Scientist: How does a binder grip helices where greasy leucines and a phenylalanine sit among acidic side chains? That is the problem posed by this HTH MerR-type domain-containing protein from Lactobacillaceae.

The target is: MAYSIGQVAEKTGLSSYTLRYYDKEGLMPFVHRGNGGRREFTENDMDFVDLISCLKETGMSLKEIRDFVKYVNGRQYYFGRTISYV

The starting nanobody, numbered sequentially along its chain like the target, is: QVQLQESGGGLVQAGGSLRLSCAASGTTQRFFRMGWYRQAPGKERELVAGIIVEIFILYADSVKSRFTISRDNAKNTVYLQMNSLKPEDTAVYYCAAIAYDGRYKLYWGQGTQVTVSS

Predicted structure:
Amino acid sequence: MAYSIGQVAEKTGLSSYTLRYYDKEGLMPFVHRGNGGRREFTENDMDFVDLISCLKETGMSLKEIRDFVKYVNGRQYYFGRTISYV
Amino acid sequence: QVQLQESGGGLVQAGGSLRLSCAASGTTQRFFRMGWYRQAPGKERELVAGIIVEIFILYADSVKSRFTISRDNAKNTVYLQMNSLKPEDTAVYYCAAIAYDGRYKLYWGQGTQVTVSS
Repeated sequence: MAYSIGQVAEKTGLSSYTLRYYDKEGLMPFVHRGNGGRREFTENDMDFVDLISCLKETGMSLKEIRDFVKYVNGRQYYFGRTISYV
Repeated sequence: QVQLQESGGGLVQAGGSLRLSCAASGTTQRFFRMGWYRQAPGKERELVAGIIVEIFILYADSVKSRFTISRDNAKNTVYLQMNSLKPEDTAVYYCAAIAYDGRYKLYWGQGTQVTVSS
């Protein structure tokens, strides 16, 4: 199932502006774009958005969060229902 | 319901050591991130040390080489070994954890006082 950015905003409680900001800052490189260039969020992507928000609340800098995202994206680690340990 | 309980705080002289423990309970088996934060009087809460998925560890610059974070997944417990303590390390230390319970959520402990006398 795929969600629009507006649907993700509604479900996560984040503003669409915040989600676009996360995208602009390179925090969501894993989100696919469908035909017409629209972002298509999966359930796992929404869990990851929640995780990013938690990391920001704990005081991680944007740079630190980007480093983390690049690390897990390149190594196929992430947490939640789709996280696997290697 | 997830609960975090800190222990190990107290009064110590400068140059001394303390080991803080944070035990987690409340049915969540896997914590994505556990970490330590501190808040001194009149200051904002700041990250001291954090561990994410056992392989992504962060330290504040002011505590590098003196503090070590570690984790015992079997006990759902995170530790902070604090060596070479300085008066500026005096603060309330908070444990925090990010856990998945239908969604990722951030949980905080109640805090434990660490006081470093000169």

Colleague: It has to cover the oily surface while accommodating the charges. All structures and binding effects here are predicted from modelled interfaces, not measured. Each variant is compared with the template, the best design so far.

Scientist: Does the F31L variant outperform the starting template?

Colleague: No, they are predicted to perform alike. Neither phenylalanine nor leucine at this CDR1 position keeps a steady hold on the target, so there seems little to gain or lose.

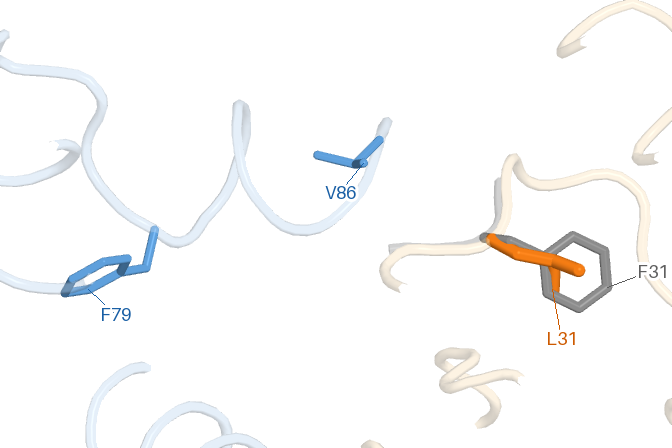
F31L near target Phe79 and Val86, with the old side chain gray, the new one orange and target residues blue. In every panel, a dashed line is a polar contact in that particular model; only those that persist from model to model count as bonds in the text.

Scientist: Would Y104R+L106F be expected to raise or lower binding?

Colleague: Lower it sharply, the prediction says. In CDR3, Tyr104 lies against target Asp47, Asp50 and Leu51, and Leu106 against Glu57 and Thr58. The variant has no reliable docked arrangement. Charge beside Leu51 or extra bulk at 106 could be responsible.

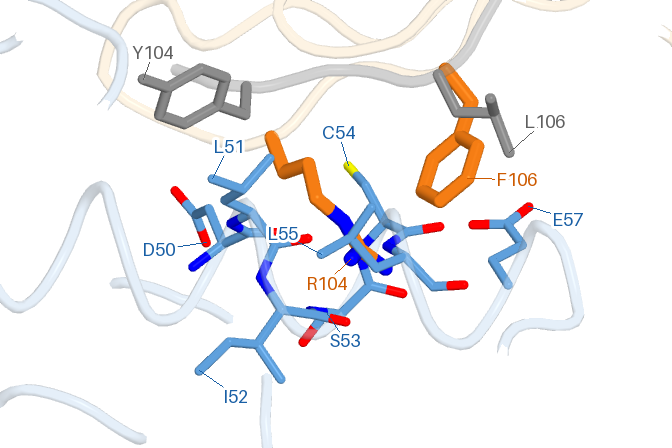
Y104R+L106F laid onto the template's pose, near target Asp50, Leu51, Cys54 and Glu57.

Scientist: Would F31Y+R103D be predicted to mature affinity?

Colleague: No, predicted affinity erodes badly, and the binder cannot be placed with confidence. Phe31 has no lasting contact, but CDR3's Arg103 forms a salt bridge with target Asp50 and a hydrogen bond to the Thr12 backbone. Aspartate would put like charges together, making it the likelier culprit.

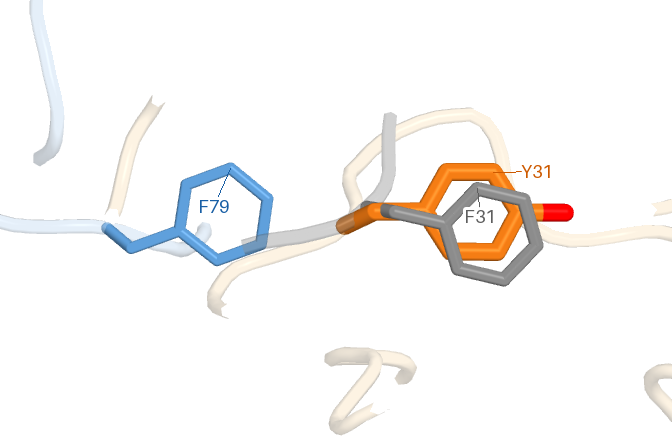
The F31Y edit laid onto the template's pose, near target Phe79.

Scientist: If K105W+L106F goes in, what happens to binding?

Colleague: Predicted binding decreases. Lys105 only grazes target Cys54, while Leu106 rests on Glu57 and Thr58. Two aromatic rings might crowd this stretch of CDR3, though the variant's pose is too uncertain to tell.

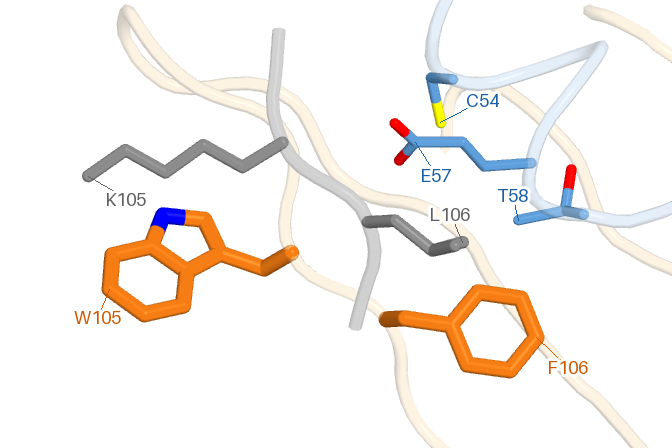
K105W+L106F beside target Cys54, Glu57 and Thr58.

Scientist: Suppose I52Y were present. Would this be modelled as a poorer binder?

Colleague: No, it is predicted to be about as good. In CDR2, Ile52 touches target Met60 and Phe68. Tyrosine keeps Met60 and trades Phe68 for Leu55, while binder Ile55 loses target Tyr77. It looks like an even exchange of hydrophobic contacts.

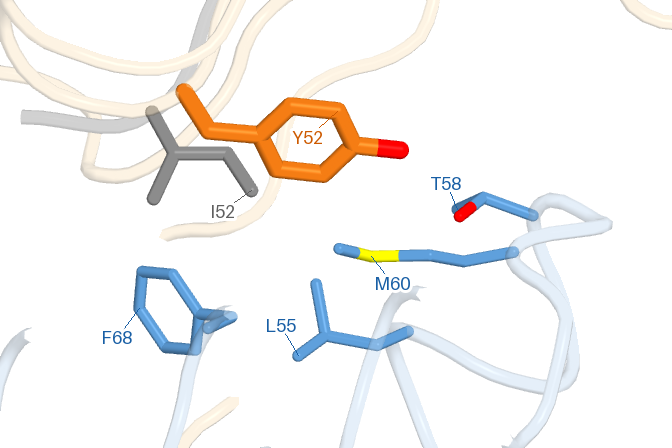
I52Y among target Leu55, Thr58, Met60 and Phe68.

Scientist: Choose a label for R103Y: beneficial, detrimental or neutral.

Colleague: Detrimental, by prediction. Tyrosine cannot reproduce arginine's salt bridge to target Asp50, and no dependable pose emerges. This edit comes alone, so it shows that Arg103 matters, plausibly through its charge and its bond to Thr12.

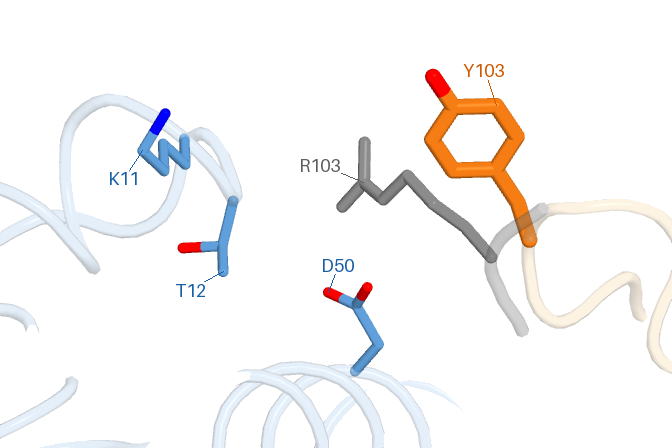
R103Y near target Lys11, Thr12 and Asp50.

Scientist: Does F31Y+I52M outperform the template?

Colleague: No, their computed binding is similar. Tyr31 stays unengaged. Met52 keeps target Phe68 and swaps Met60 for Leu55, and binder Ile55 again loses Tyr77. Since F31Y is tolerated here, suspicion for the earlier loss falls further on R103D.

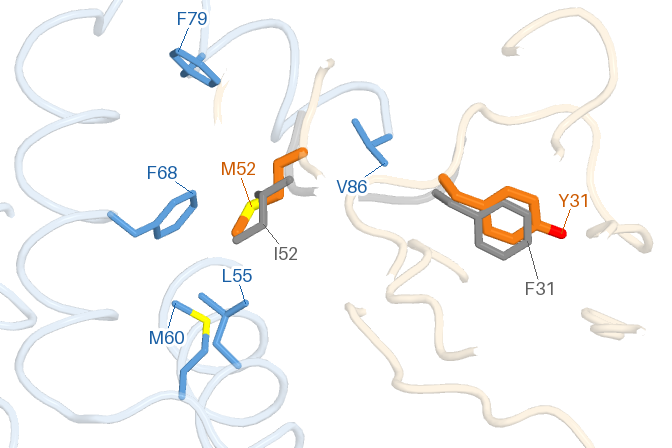
F31Y+I52M with target Leu55, Met60, Phe68, Phe79 and Val86.

Scientist: Is R33S predicted to raise or lower binding?

Colleague: Raise it, most likely. CDR1's Arg33 leans on target Met60, whereas serine makes no steady contact. Elsewhere, framework Arg45 gains hydrogen bonds to the backbone of target Glu57 and Thr58, and Leu106 reaches Cys54, although framework Tyr37 loses its bond to the Thr58 backbone. Removing a long, charged side chain from beside methionine may let the binder settle differently. R33S joins the template.

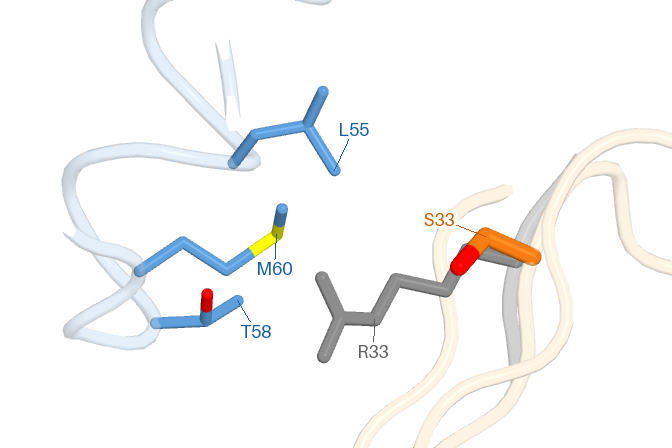
R33S near target Leu55, Thr58 and Met60.

Scientist: Would Y104D be expected to mature affinity?

Colleague: No, the predicted loss is large. In this template, Tyr104 covers target Asp47, Asp50, Leu51 and Gly80, and hydrogen-bonds to the Gly80 backbone. With aspartate, no convincing pose remains. It probably repels the nearby acids and offers Leu51 little nonpolar surface.

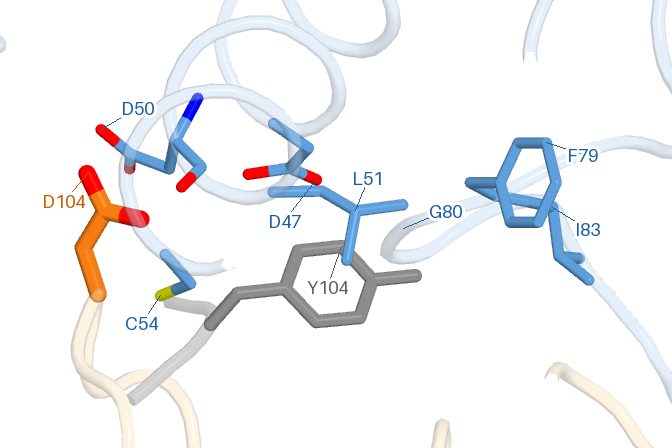
Y104D laid onto the template's pose, near target Asp47, Asp50, Leu51 and Gly80.

Scientist: What happens to binding with I52V?

Colleague: It stays put in the prediction. Valine, like isoleucine, meets target Phe68. Binder Val53 gains Phe68 and binder Leu58 gains Glu64, while the Arg45 backbone bonds and the contact from binder Ile55 to Tyr77 disappear. Those Arg45 bonds may therefore be only part of why R33S helps.

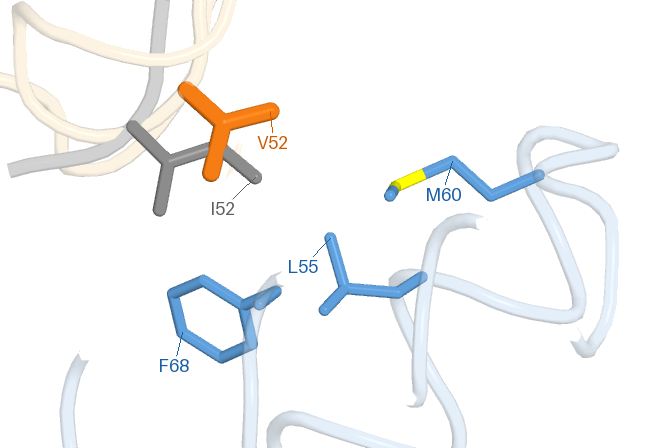
I52V beside target Leu55, Met60 and Phe68.

Scientist: Suppose Y104L were present. Would computed binding be poorer?

Colleague: No, it is predicted to be better. Leucine retains target Asp50 and Leu51 but gives up Asp47 and Gly80, hydrogen bond included. In CDR2, Ile52 picks up target Leu55, Val53 picks up Phe68, and Leu58 shifts from Met60 to Glu64. A smaller, uncharged side chain may fit against Leu51 while letting CDR2 seat better. Y104L is carried forward alongside R33S.

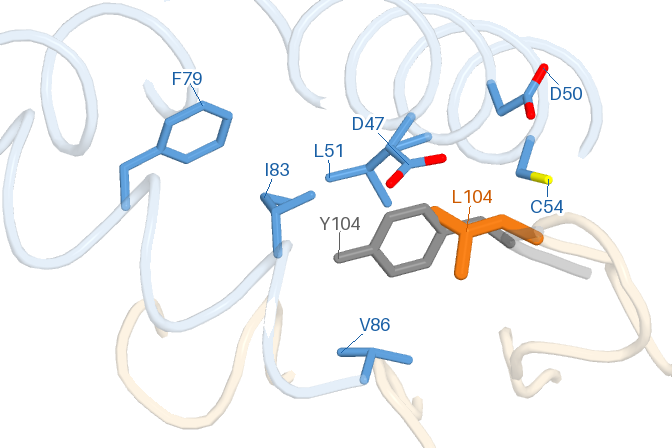
Y104L near target Asp47, Asp50, Leu51 and Cys54.

Scientist: Which label fits F32L+L106F?

Colleague: Detrimental, as modelled. CDR1 position 32 moves from target Leu51 and Ile83 to Phe79. Phe106 keeps Glu57 and Thr58 but loses Cys54, and Arg103 loses a hydrogen bond to the target's Lys11 backbone. Every variant with L106F has fallen behind, which suggests the ring fits poorly, though that edit never appears alone.

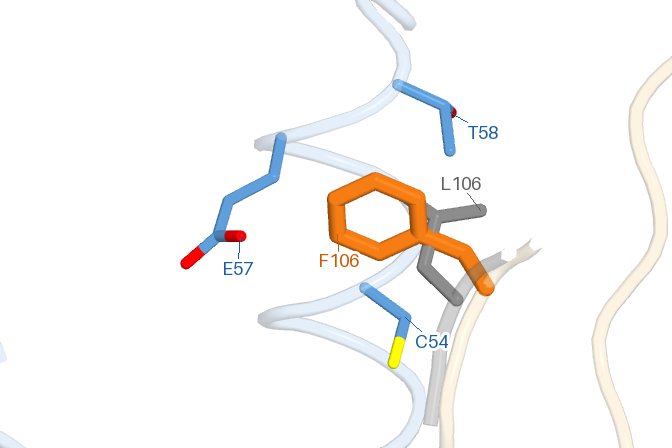
The L106F edit beside target Cys54, Glu57 and Thr58.

Scientist: Does R103T+K105R outperform the template?

Colleague: No, it is expected to underperform. Thr103 abandons the salt bridge to target Asp50 and the backbone bonds to Lys11 and Thr12. Arg105 loses lysine's faint touch on Cys54, while binder Ile98 loses target Leu55 and Leu106 loses Cys54. Extra reach at 105 apparently cannot replace arginine at 103.

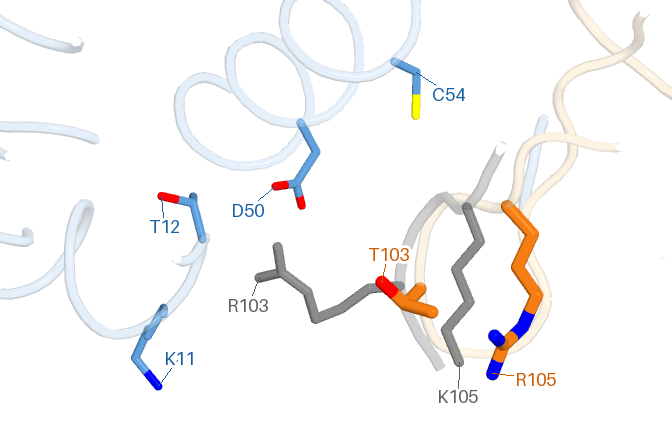
R103T+K105R near target Lys11, Thr12, Asp50 and Cys54.

Scientist: Would V53I be expected to raise or lower binding?

Colleague: Neither; predicted binding is about the same. This CDR2 residue keeps target Phe68 and exchanges Thr82 for Phe79, so the added carbon seems merely to shift the packing.

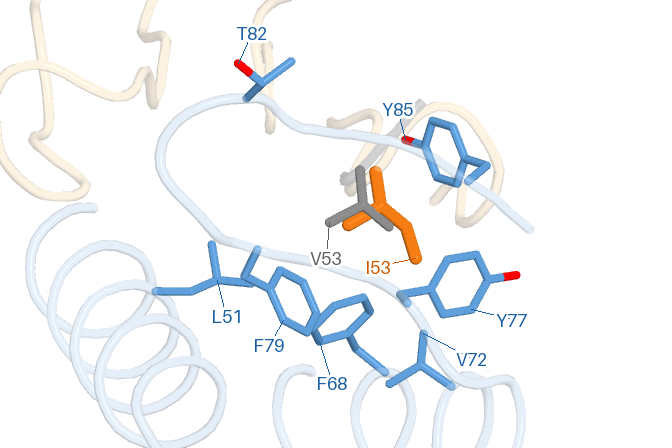
V53I among target Phe68, Phe79 and Thr82.

Scientist: Is F32D modelled as affinity-maturing?

Colleague: No, predicted affinity stays flat. The ring's packing on target Leu51 and Ile83 gives way to a hydrogen bond with the Gly80 backbone, and binder Ile98 loses target Leu55. The new bond may compensate, or the ring may contribute little.

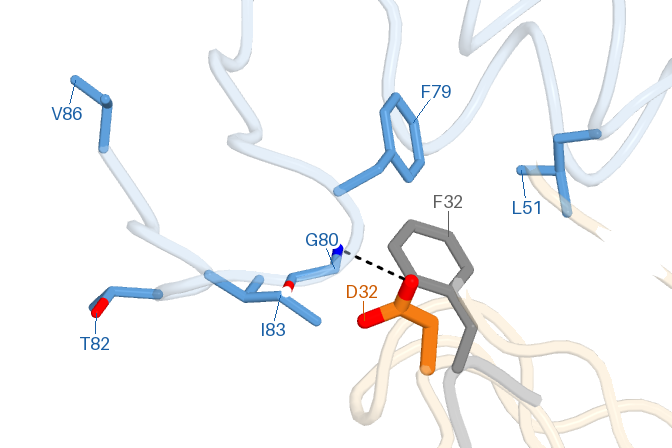
F32D near target Leu51, Gly80 and Ile83.

Scientist: And what happens to binding with F32L+F56Y?

Colleague: Predicted binding increases. Leu32 only brushes target Leu51 and lacks phenylalanine's contact with Ile83. In CDR2, Tyr56 stays against Phe68 and Tyr71 but leaves Asp67. These contacts don't explain the gain, and neither edit is tested alone. Both enter the template.

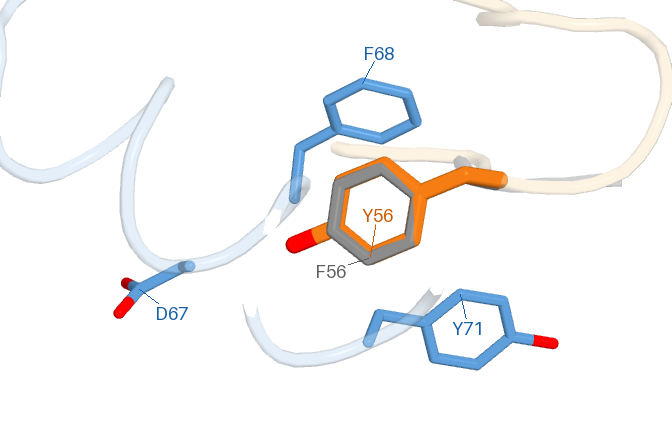
The F56Y edit beside target Asp67, Phe68 and Tyr71.

Scientist: Which design comes out best overall?

Colleague: That last one, F32L+R33S+F56Y+Y104L. It is predicted to bind far better than the start, with moderate confidence in its interface.

Its sequence is: QVQLQESGGGLVQAGGSLRLSCAASGTTQRFLSMGWYRQAPGKERELVAGIIVEIYILYADSVKSRFTISRDNAKNTVYLQMNSLKPEDTAVYYCAAIAYDGRLKLYWGQGTQVTVSS

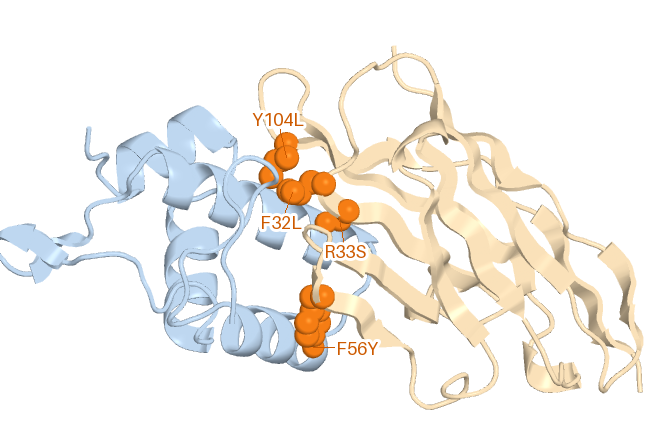
The final complex, with the target pale blue, the binder pale orange and side chains that differ from the start as orange spheres.

Scientist: So what does this target want from a binder?

Colleague: The predictions favor arginine at 103, pairing with target Asp50 and the Thr12 backbone, and compact leucine at 104 against Leu51. Nearby, binder Ile98 covers Leu51 and Cys54, Tyr100 hydrogen-bonds to Asp47, and Leu106 lies along Cys54, Glu57 and Thr58. Framework Tyr37 and Arg45 supply hydrogen bonds around target Thr58.

CDR2 offers hydrophobic and aromatic side chains at 52, 53, 55 and 56 to the patch around target Phe68 and Tyr71, with latitude at 52 and 53. Small serine is preferred to arginine at 33, while 31 and 32 are fairly forgiving. The predictions argue against replacing Arg103, against aspartate at 104 and, less certainly, against arginine at 104 or phenylalanine at 106.